# Fitting a nanobody to an IS200/IS605 family transposase

The site on this IS200/IS605 family transposase posed a mixed chemical problem. Its strands carried nonpolar side chains alongside histidines and acids, and its loops added basic and hydroxyl groups. Burying nonpolar surface generally helps a complex form, but a polar group stripped of water needs a new partner, so a binder had to manage both at once.

Target sequence: MYSSKARVKYFLLVHLIFVVKYRKPLLAVIGQEVKDRVIEIAKTSRFEIETMEVDQDHIHLLVKYEPNISISHMVNLLKQGTTYHLWQKHPNRLKLSFWKERIFWSPSYFACSVGQITQEAIRKYIEEQG

Starting nanobody (VHH): EVQLQESGGGLVQAGGSLRLSCAASGSISSAIVVGWYRQAPGKQREVVAVILGRRITIYVDSVKGRFTISRDNAKNTVYLQMNSLKPEDTAVYYCNVQIFDEDDYEEWGKGTLVTVSS

Modelled complex:
Amino acid sequence: MYSSKARVKYFLLVHLIFVVKYRKPLLAVIGQEVKDRVIEIAKTSRFEIETMEVDQDHIHLLVKYEPNISISHMVNLLKQGTTYHLWQKHPNRLKLSFWKERIFWSPSYFACSVGQITQEAIRKYIEEQG
Amino acid sequence: EVQLQESGGGLVQAGGSLRLSCAASGSISSAIVVGWYRQAPGKQREVVAVILGRRITIYVDSVKGRFTISRDNAKNTVYLQMNSLKPEDTAVYYCNVQIFDEDDYEEWGKGTLVTVSS
Repeated sequence: MYSSKARVKYFLLVHLIFVVKYRKPLLAVIGQEVKDRVIEIAKTSRFEIETMEVDQDHIHLLVKYEPNISISHMVNLLKQGTTYHLWQKHPNRLKLSFWKERIFWSPSYFACSVGQITQEAIRKYIEEQG
Repeated sequence: EVQLQESGGGLVQAGGSLRLSCAASGSISSAIVVGWYRQAPGKQREVVAVILGRRITIYVDSVKGRFTISRDNAKNTVYLQMNSLKPEDTAVYYCNVQIFDEDDYEEWGKGTLVTVSS
């Protein structure tokens, strides 16, 4: 016994802030490379980068995403993907700041949603997954 | 470890204005995120306004055009100018800062009550 399926896609917006561990001003040097990698990660994922700005020690992202991916999952993809890339490309530079571990971002982040999805739309989406 | 104290709440008639202040016991110049939140009786705490980084501000839709968030790093103070107040704005208002330093942490104020009468 199955209900008929129709897919309804909704997009949400979230502001994300990632901060370089210890406030190291590394984005002043490699910020563009980080931005390029963020775009590459988004292309293979269920989210898009609407805007992106770097400062010396933090990045702000406005991300458009589908409700079936969590904010925490997007954060993990973005942090891990950029960290891996930067260590592949700049190991000696990063060792000057992170000599004990292969890290880059602070473990914390800021997230604040801008768009909203109605409960009715979420209910329809969940029922149609069935 | 920064402590936050809000002030400027009180009783005001609908259509009136209040300015909330949030004084920090230490420097907040390194705070990447500062904001105001509110909690009405029986409801969950919600964001009212935040400043991200240097210049990005976000407001909940119900206060856009009426409220303005600002910060004065020299005075270690965050402000919320509230104009055209409505009974629906009645809540306890909390300030919050998020600091990313050697340790990442977040601090909340103790809150200030705003009551808007019809």

Residues are numbered sequentially along each chain, not by an antibody scheme. Every structure and effect reported here came from computational prediction rather than measurement. Each mutant was built on the current lead, the best design up to that point, and compared with it.

## 1. S30->N

Replacing S30 in the binder's CDR1 with asparagine left the prediction about level. Serine and asparagine both hydrogen-bonded to target R23 through the backbone, which probably explains why the side chain mattered little. The starting design remained the current lead.

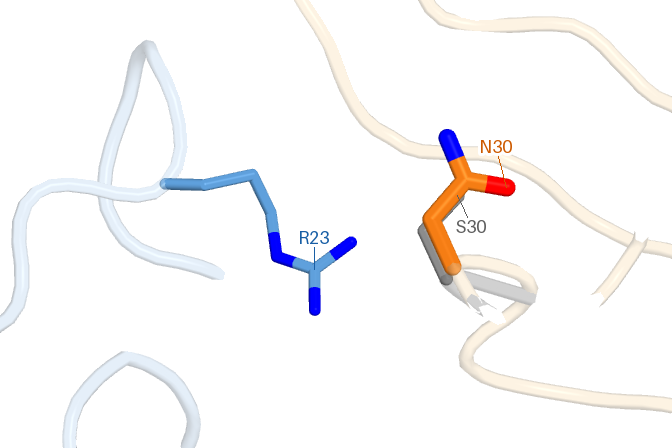
S30->N beside target R23, with the old side chain in gray, the new one in orange and target residues in blue. Dashes in these pictures mark polar contacts in a single prediction; some don't hold up in repeat predictions, and the text doesn't count them.

## 2. S30->E and Q98->N

This mutant, altered in CDR1 and CDR3, was predicted to bind worse and was dropped. E30 added a salt bridge to target R23, while the shorter N98 lost glutamine's faint contact with target Y109 and F110. The backbone hydrogen bond to R23 passed from binder F100 to I99, and binder D104 lost its bond to the backbone of target S108. Disturbing CDR3 may have cost more than the new charge pair returned.

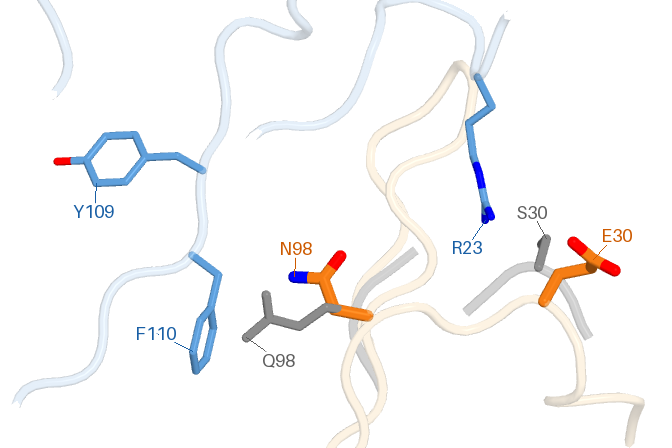
S30->E and Q98->N with target R23, Y109 and F110.

## 3. E102->Y

With E102->Y in CDR3, the calculation showed no real preference, and the current lead stood. Glutamate had only grazed target K21, whereas tyrosine rested against target Y22. Binder K64 also paired with target E128, and binder Q98 packed against target F110. These added contacts brought no predicted gain.

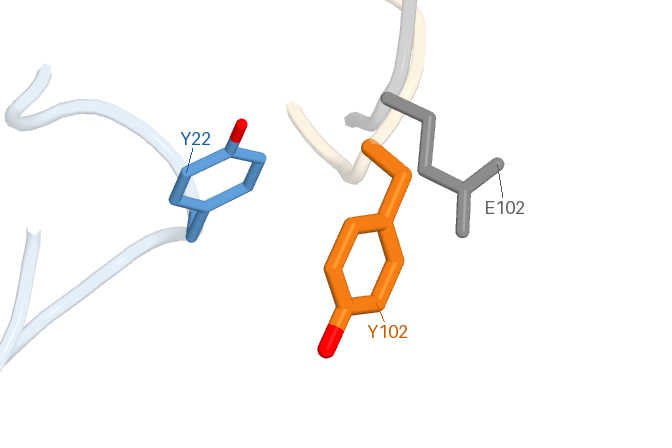
E102->Y next to target Y22.

## 4. I32->L and L52->I

Exchanging these isomers in CDR1 and CDR2 came out ahead in the prediction. L32 still met target R23 and H58 but left V19. I52 kept target F110 and traded H15 for I17, and binder V50 joined the packing on F110. The mutant became the current lead despite losing the salt bridge from binder R54 to target D55 and the backbone bond from binder F100 to target R23. A closer nonpolar fit was a plausible cause, though neither replacement was tested alone.

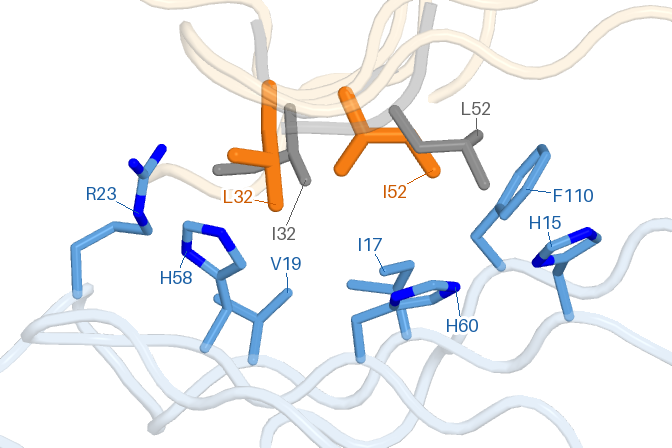
I32->L and L52->I among target H15, I17, V19, R23, H58, H60 and F110.

## 5. L32->I and I52->T

The calculation disfavored restoring I32 together with I52->T. I32 regained target V19. T52 kept target I17 and hydrogen-bonded to target H58 but no longer reached F110, and binder F100 slipped off target Y109. Threonine is branched like isoleucine but smaller and polar, so its hydrogen bond may have been poor payment for the lost packing. Neither replacement was kept.

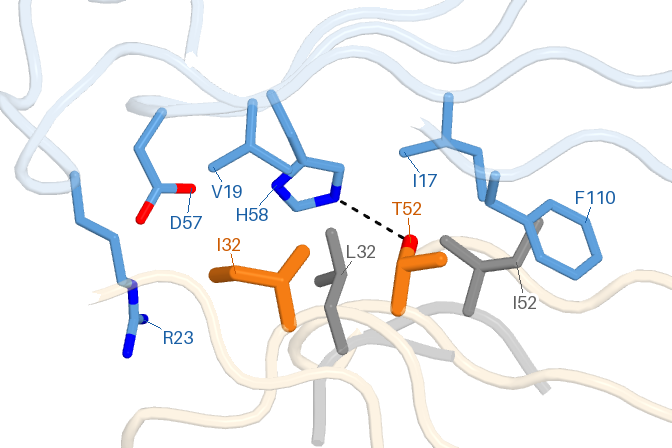
L32->I and I52->T with target I17, V19, R23, H58 and F110.

## 6. I58->M and D104->S

Changing I58 in CDR2 to methionine and D104 in CDR3 to serine came out far behind in the prediction. In the current lead, binder I58 lay against target H15, and D104 hydrogen-bonded to target S106 and S108, including the S108 backbone. The mutant could not be placed reliably on the target, so no new contacts could explain the result. It was discarded.

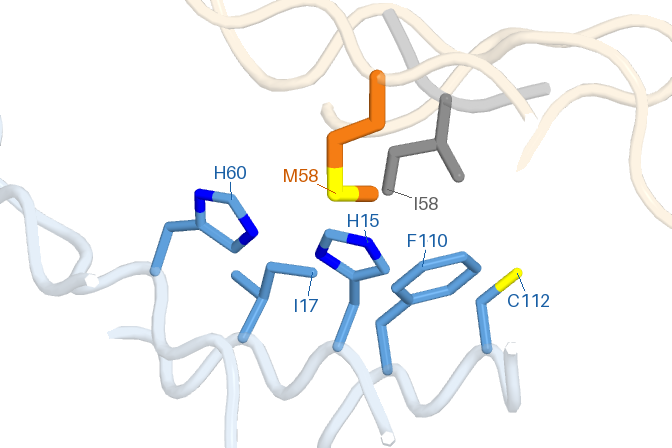
I58->M near target H15, I17, H60, F110 and C112.

## 7. V33->I and G53->P

This CDR1 and CDR2 pair was predicted to bind better. With its extra carbon, I33 reached target I17 as well as F110. Glycine had made no lasting contact, but P53 settled against target I17 and H58. Binder I52 took over target H60 from binder I56, and binder R54 gained a salt bridge to target E53 and a hydrogen bond to the backbone of target V54.

Both replacements added nonpolar surface around I17, and proline may also have stiffened CDR2 in a useful shape. They entered the current lead together.

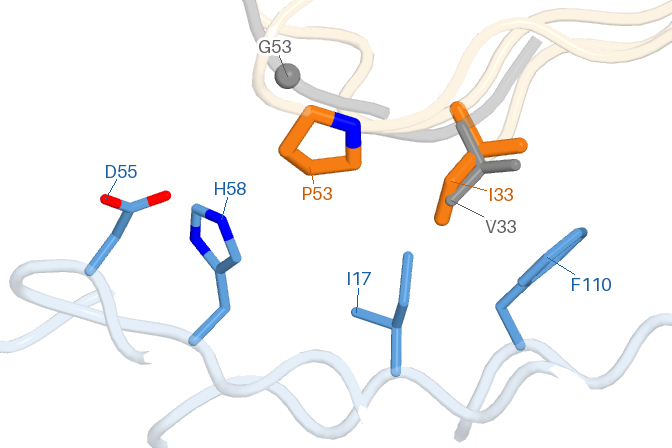
V33->I and G53->P with target I17, D55, H58 and F110.

## 8. P53->H

On its own, P53->H was disfavored by the calculation. Histidine still touched target H58 but lost I17. Its neighbors suffered too: binder I52 left target H60 and F110, and binder R54 lost its salt bridge to target E53. This suggested that the compact proline both filled space and positioned the loop, and it was retained.

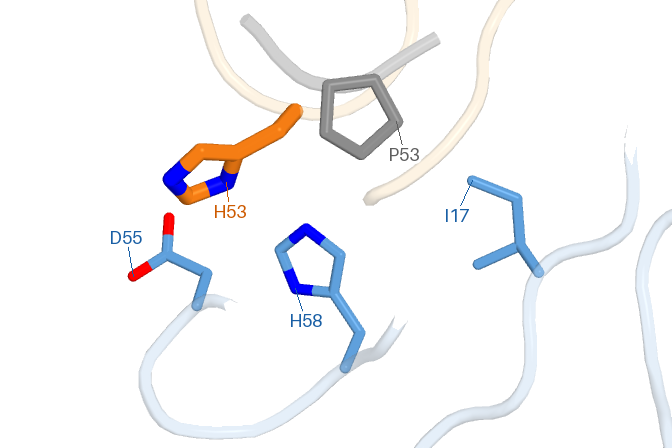
P53->H beside target I17, D55 and H58.

## 9. I58->P and D104->F

Combining I58->P with D104->F was predicted to bind far worse, leaving the current lead unchanged. Binder P58 still met target H15, and F104 still lay against target S108, but a phenyl ring could not reproduce aspartate's hydrogen bonds to S106 and S108. Their loss was a likely cause, although proline may also have strained the binder's backbone.

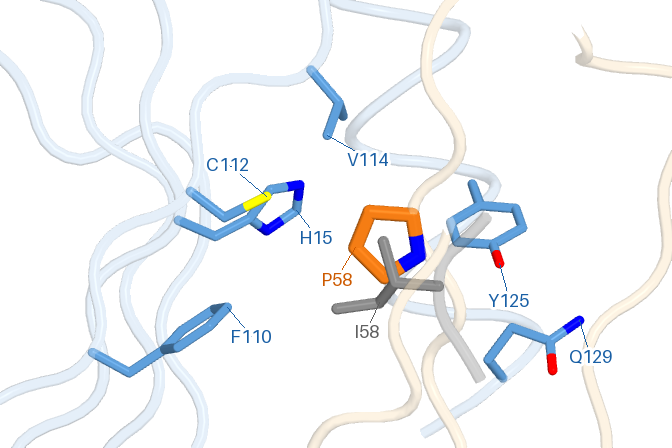
I58->P near target H15, F110, C112, Y125 and Q129.

## 10. T57->I and D104->Y

The mutant carrying T57->I in CDR2 and D104->Y fell far behind in the prediction and was set aside. Binder position 57 gave up only a glancing contact with target Q129. Y104 rested on target S108 but, despite its hydroxyl, made none of aspartate's hydrogen bonds. A new salt bridge from binder D103 to target K21 did not compensate. Position 104 seemed the likelier source of the loss.

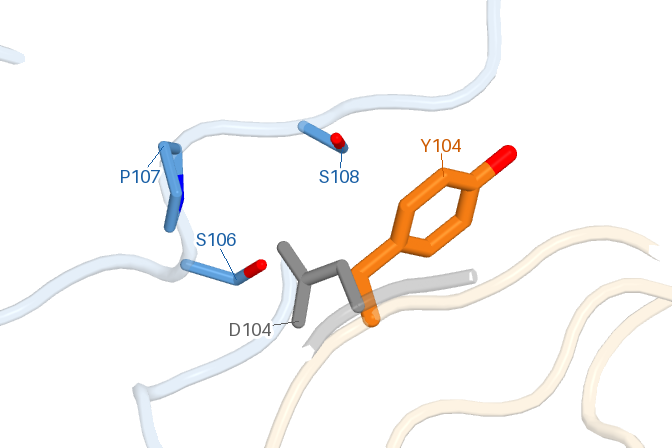
D104->Y beside target S106, P107 and S108.

## 11. I33->R and D101->P

The calculation strongly disfavored I33->R in CDR1 with D101->P in CDR3, and neither was kept. I33 had packed against target I17 and F110, while D101 had only brushed target Y22. No dependable arrangement emerged for the mutant complex. A charge facing nonpolar residues or a proline distorting CDR3 could each have been responsible.

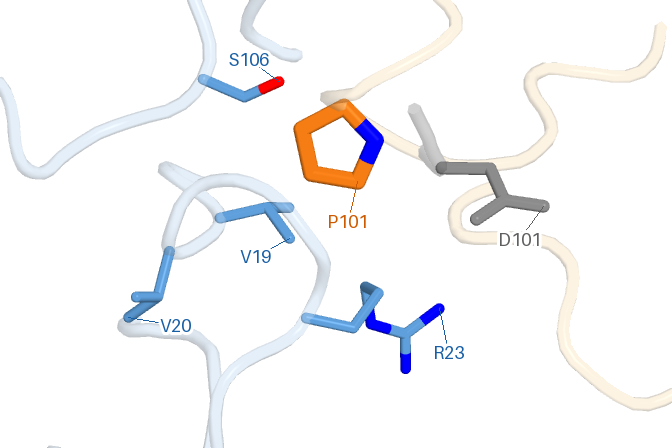
D101->P near target V19, V20, R23 and S106, with the mutant laid onto the current lead's pose.

## 12. S30->K and F100->D

Pairing S30->K with F100->D in CDR3 was predicted to bind far worse. K30 lost serine's now marginal contact with target R23. F100 had packed against target V19 and S108, whereas D100 formed a salt bridge with target K21 and hydrogen bonds to S106 and the Y22 backbone. The binder shifted, pulling its I33 off target I17 and its I52 off target H60. The new polar contacts apparently could not substitute for the ring, and the current lead stood.

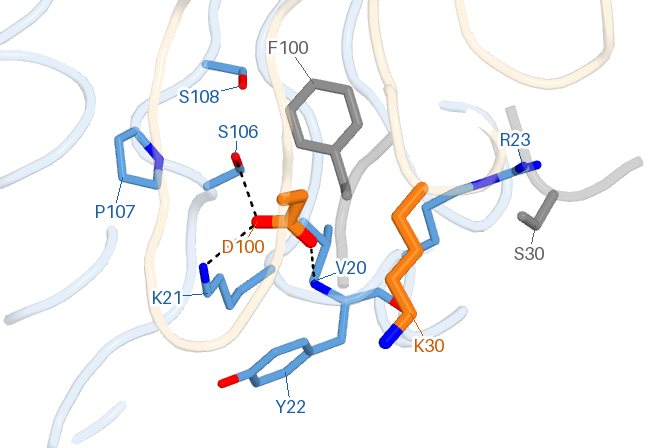
F100->D and S30->K with target K21, Y22, R23, S106 and S108.

## 13. R54->K and F100->Q

This CDR2 and CDR3 mutant also came out far behind in the prediction. Binder R54 had formed salt bridges with target E53 and D55 and a hydrogen bond to the V54 backbone, but K54 scarcely reached any of them. Q100 kept target V19 and lost S108. Lysine preserved the charge without arginine's broad, hydrogen-bonding guanidinium group, though the missing ring could equally have mattered. Both replacements were dropped.

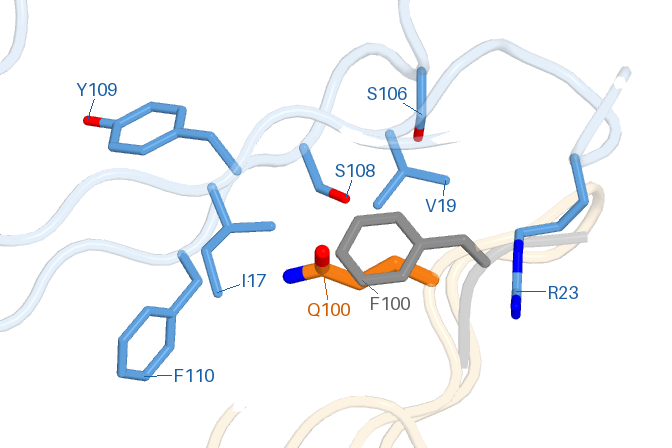
F100->Q among target I17, V19, R23, S108, Y109 and F110.

## 14. I52->F and R54->K

Making I52->F and R54->K together in CDR2 was strongly disfavored by the calculation. F52 added target H15 to isoleucine's contacts with I17, H60 and F110, but binder P53 came away from I17. K54 again lacked arginine's bonds and only grazed target D55. That repeated loss pointed toward lysine, although the bulky ring may have crowded the loop. The current lead was unchanged.

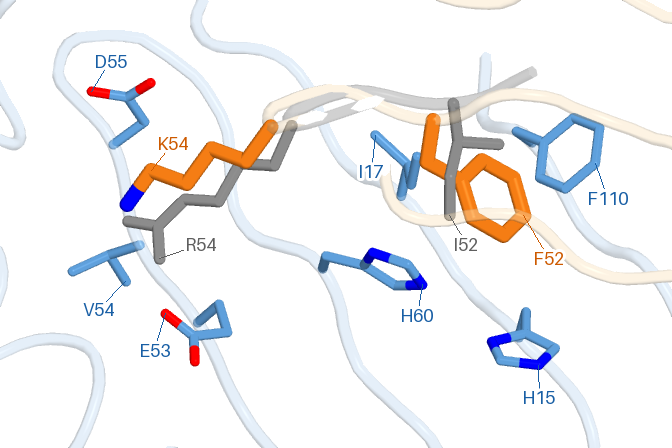
I52->F and R54->K with target H15, I17, E53, V54, D55, H60 and F110.

## 15. S30->D

The replacement S30->D was predicted to bind about as well as the current lead and was not adopted. Like serine, aspartate only skimmed target R23. Opposite charges apparently offered little without a close approach.

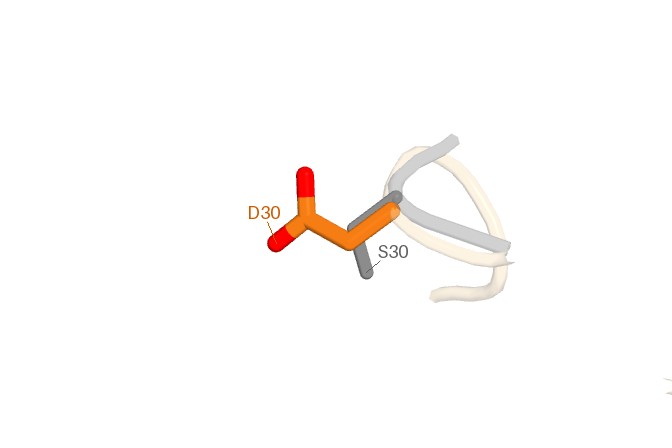
S30->D, with no target residue close enough to be drawn.

## 16. I56->K

The calculation favored I56->K in CDR2. Isoleucine had made only slight contact with target H60 and Q129, whereas lysine formed a salt bridge with target E53, alongside binder R54. Binder Q98 also gained a hydrogen bond to the backbone of target Y109, while binder L32 left target H58. The gain plausibly came from putting a positive charge within reach of an acid at little cost in packing. This mutant became the current lead.

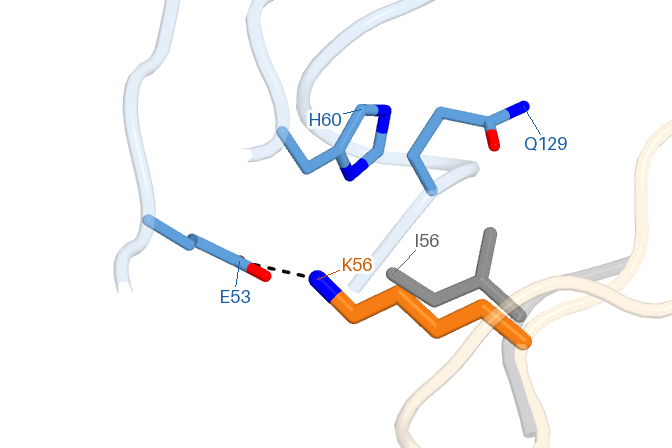
I56->K with target E53, H60 and Q129.

## 17. F100->L and E102->V

With F100->L and E102->V in CDR3, the mutant was predicted to bind far worse and was rejected. L100 kept target V19 and Y109, traded S108 for F110 and made a backbone hydrogen bond to S106. V102 lacked glutamate's backbone bond to target K21. Binder Q98 lost its bond to target Y109, and binder V50 left target F110. Nonpolar character alone may not have sufficed at position 100, but valine could have shared the blame.

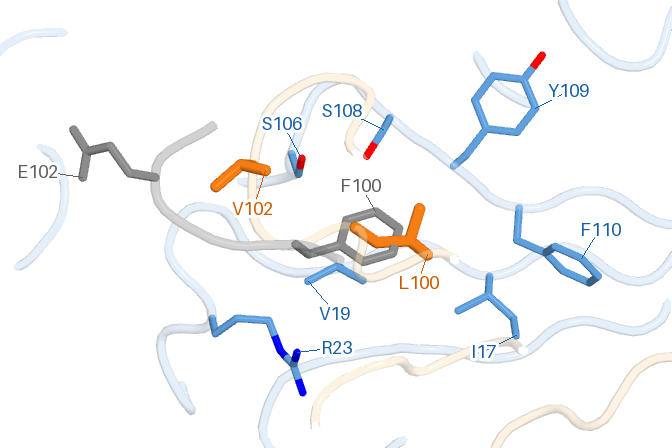
F100->L and E102->V with target V19, R23, S106, S108, Y109 and F110.

## The final design

Mutant 16 was the overall best, carrying I32->L, V33->I, L52->I, G53->P and I56->K. It was predicted to bind far better than the starting nanobody, with a confidently modelled interface.

Final sequence: EVQLQESGGGLVQAGGSLRLSCAASGSISSALIVGWYRQAPGKQREVVAVIIPRRKTIYVDSVKGRFTISRDNAKNTVYLQMNSLKPEDTAVYYCNVQIFDEDDYEEWGKGTLVTVSS

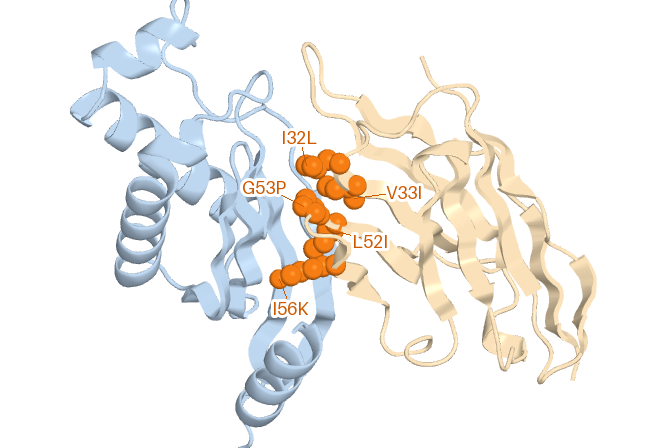
The whole final complex, with the target in pale blue, the binder in pale orange and side chains that differ from the start as orange spheres.

## What this target wants from a binder

The predictions favored compact nonpolar side chains over the target's strands. Binder I33, V50, I52 and P53 together covered target I17, H58 and F110, while binder I58 and framework V47 extended the packing toward target H15 and C112. Beside this patch, the target's acids were best met by positive charge, with arginine at binder position 54 engaging E53 and D55 and lysine at 56 reaching E53.

In CDR3, the calculation favored keeping F100 against target V19, S108 and Y109, and D104 hydrogen-bonded to target S106 and S108. Every mutant that replaced F100, D104 or R54 came out far behind, although each carried a second replacement, so their individual importance remained an inference. Binder position 30 tolerated asparagine and aspartate without benefit.

The predictions argued against histidine in place of P53 and, less directly, against polar or charged residues at binder positions 33 and 52. Above all, they disfavored designs that gained a new contact while giving up the established packing and hydrogen bonds of CDR2 and CDR3.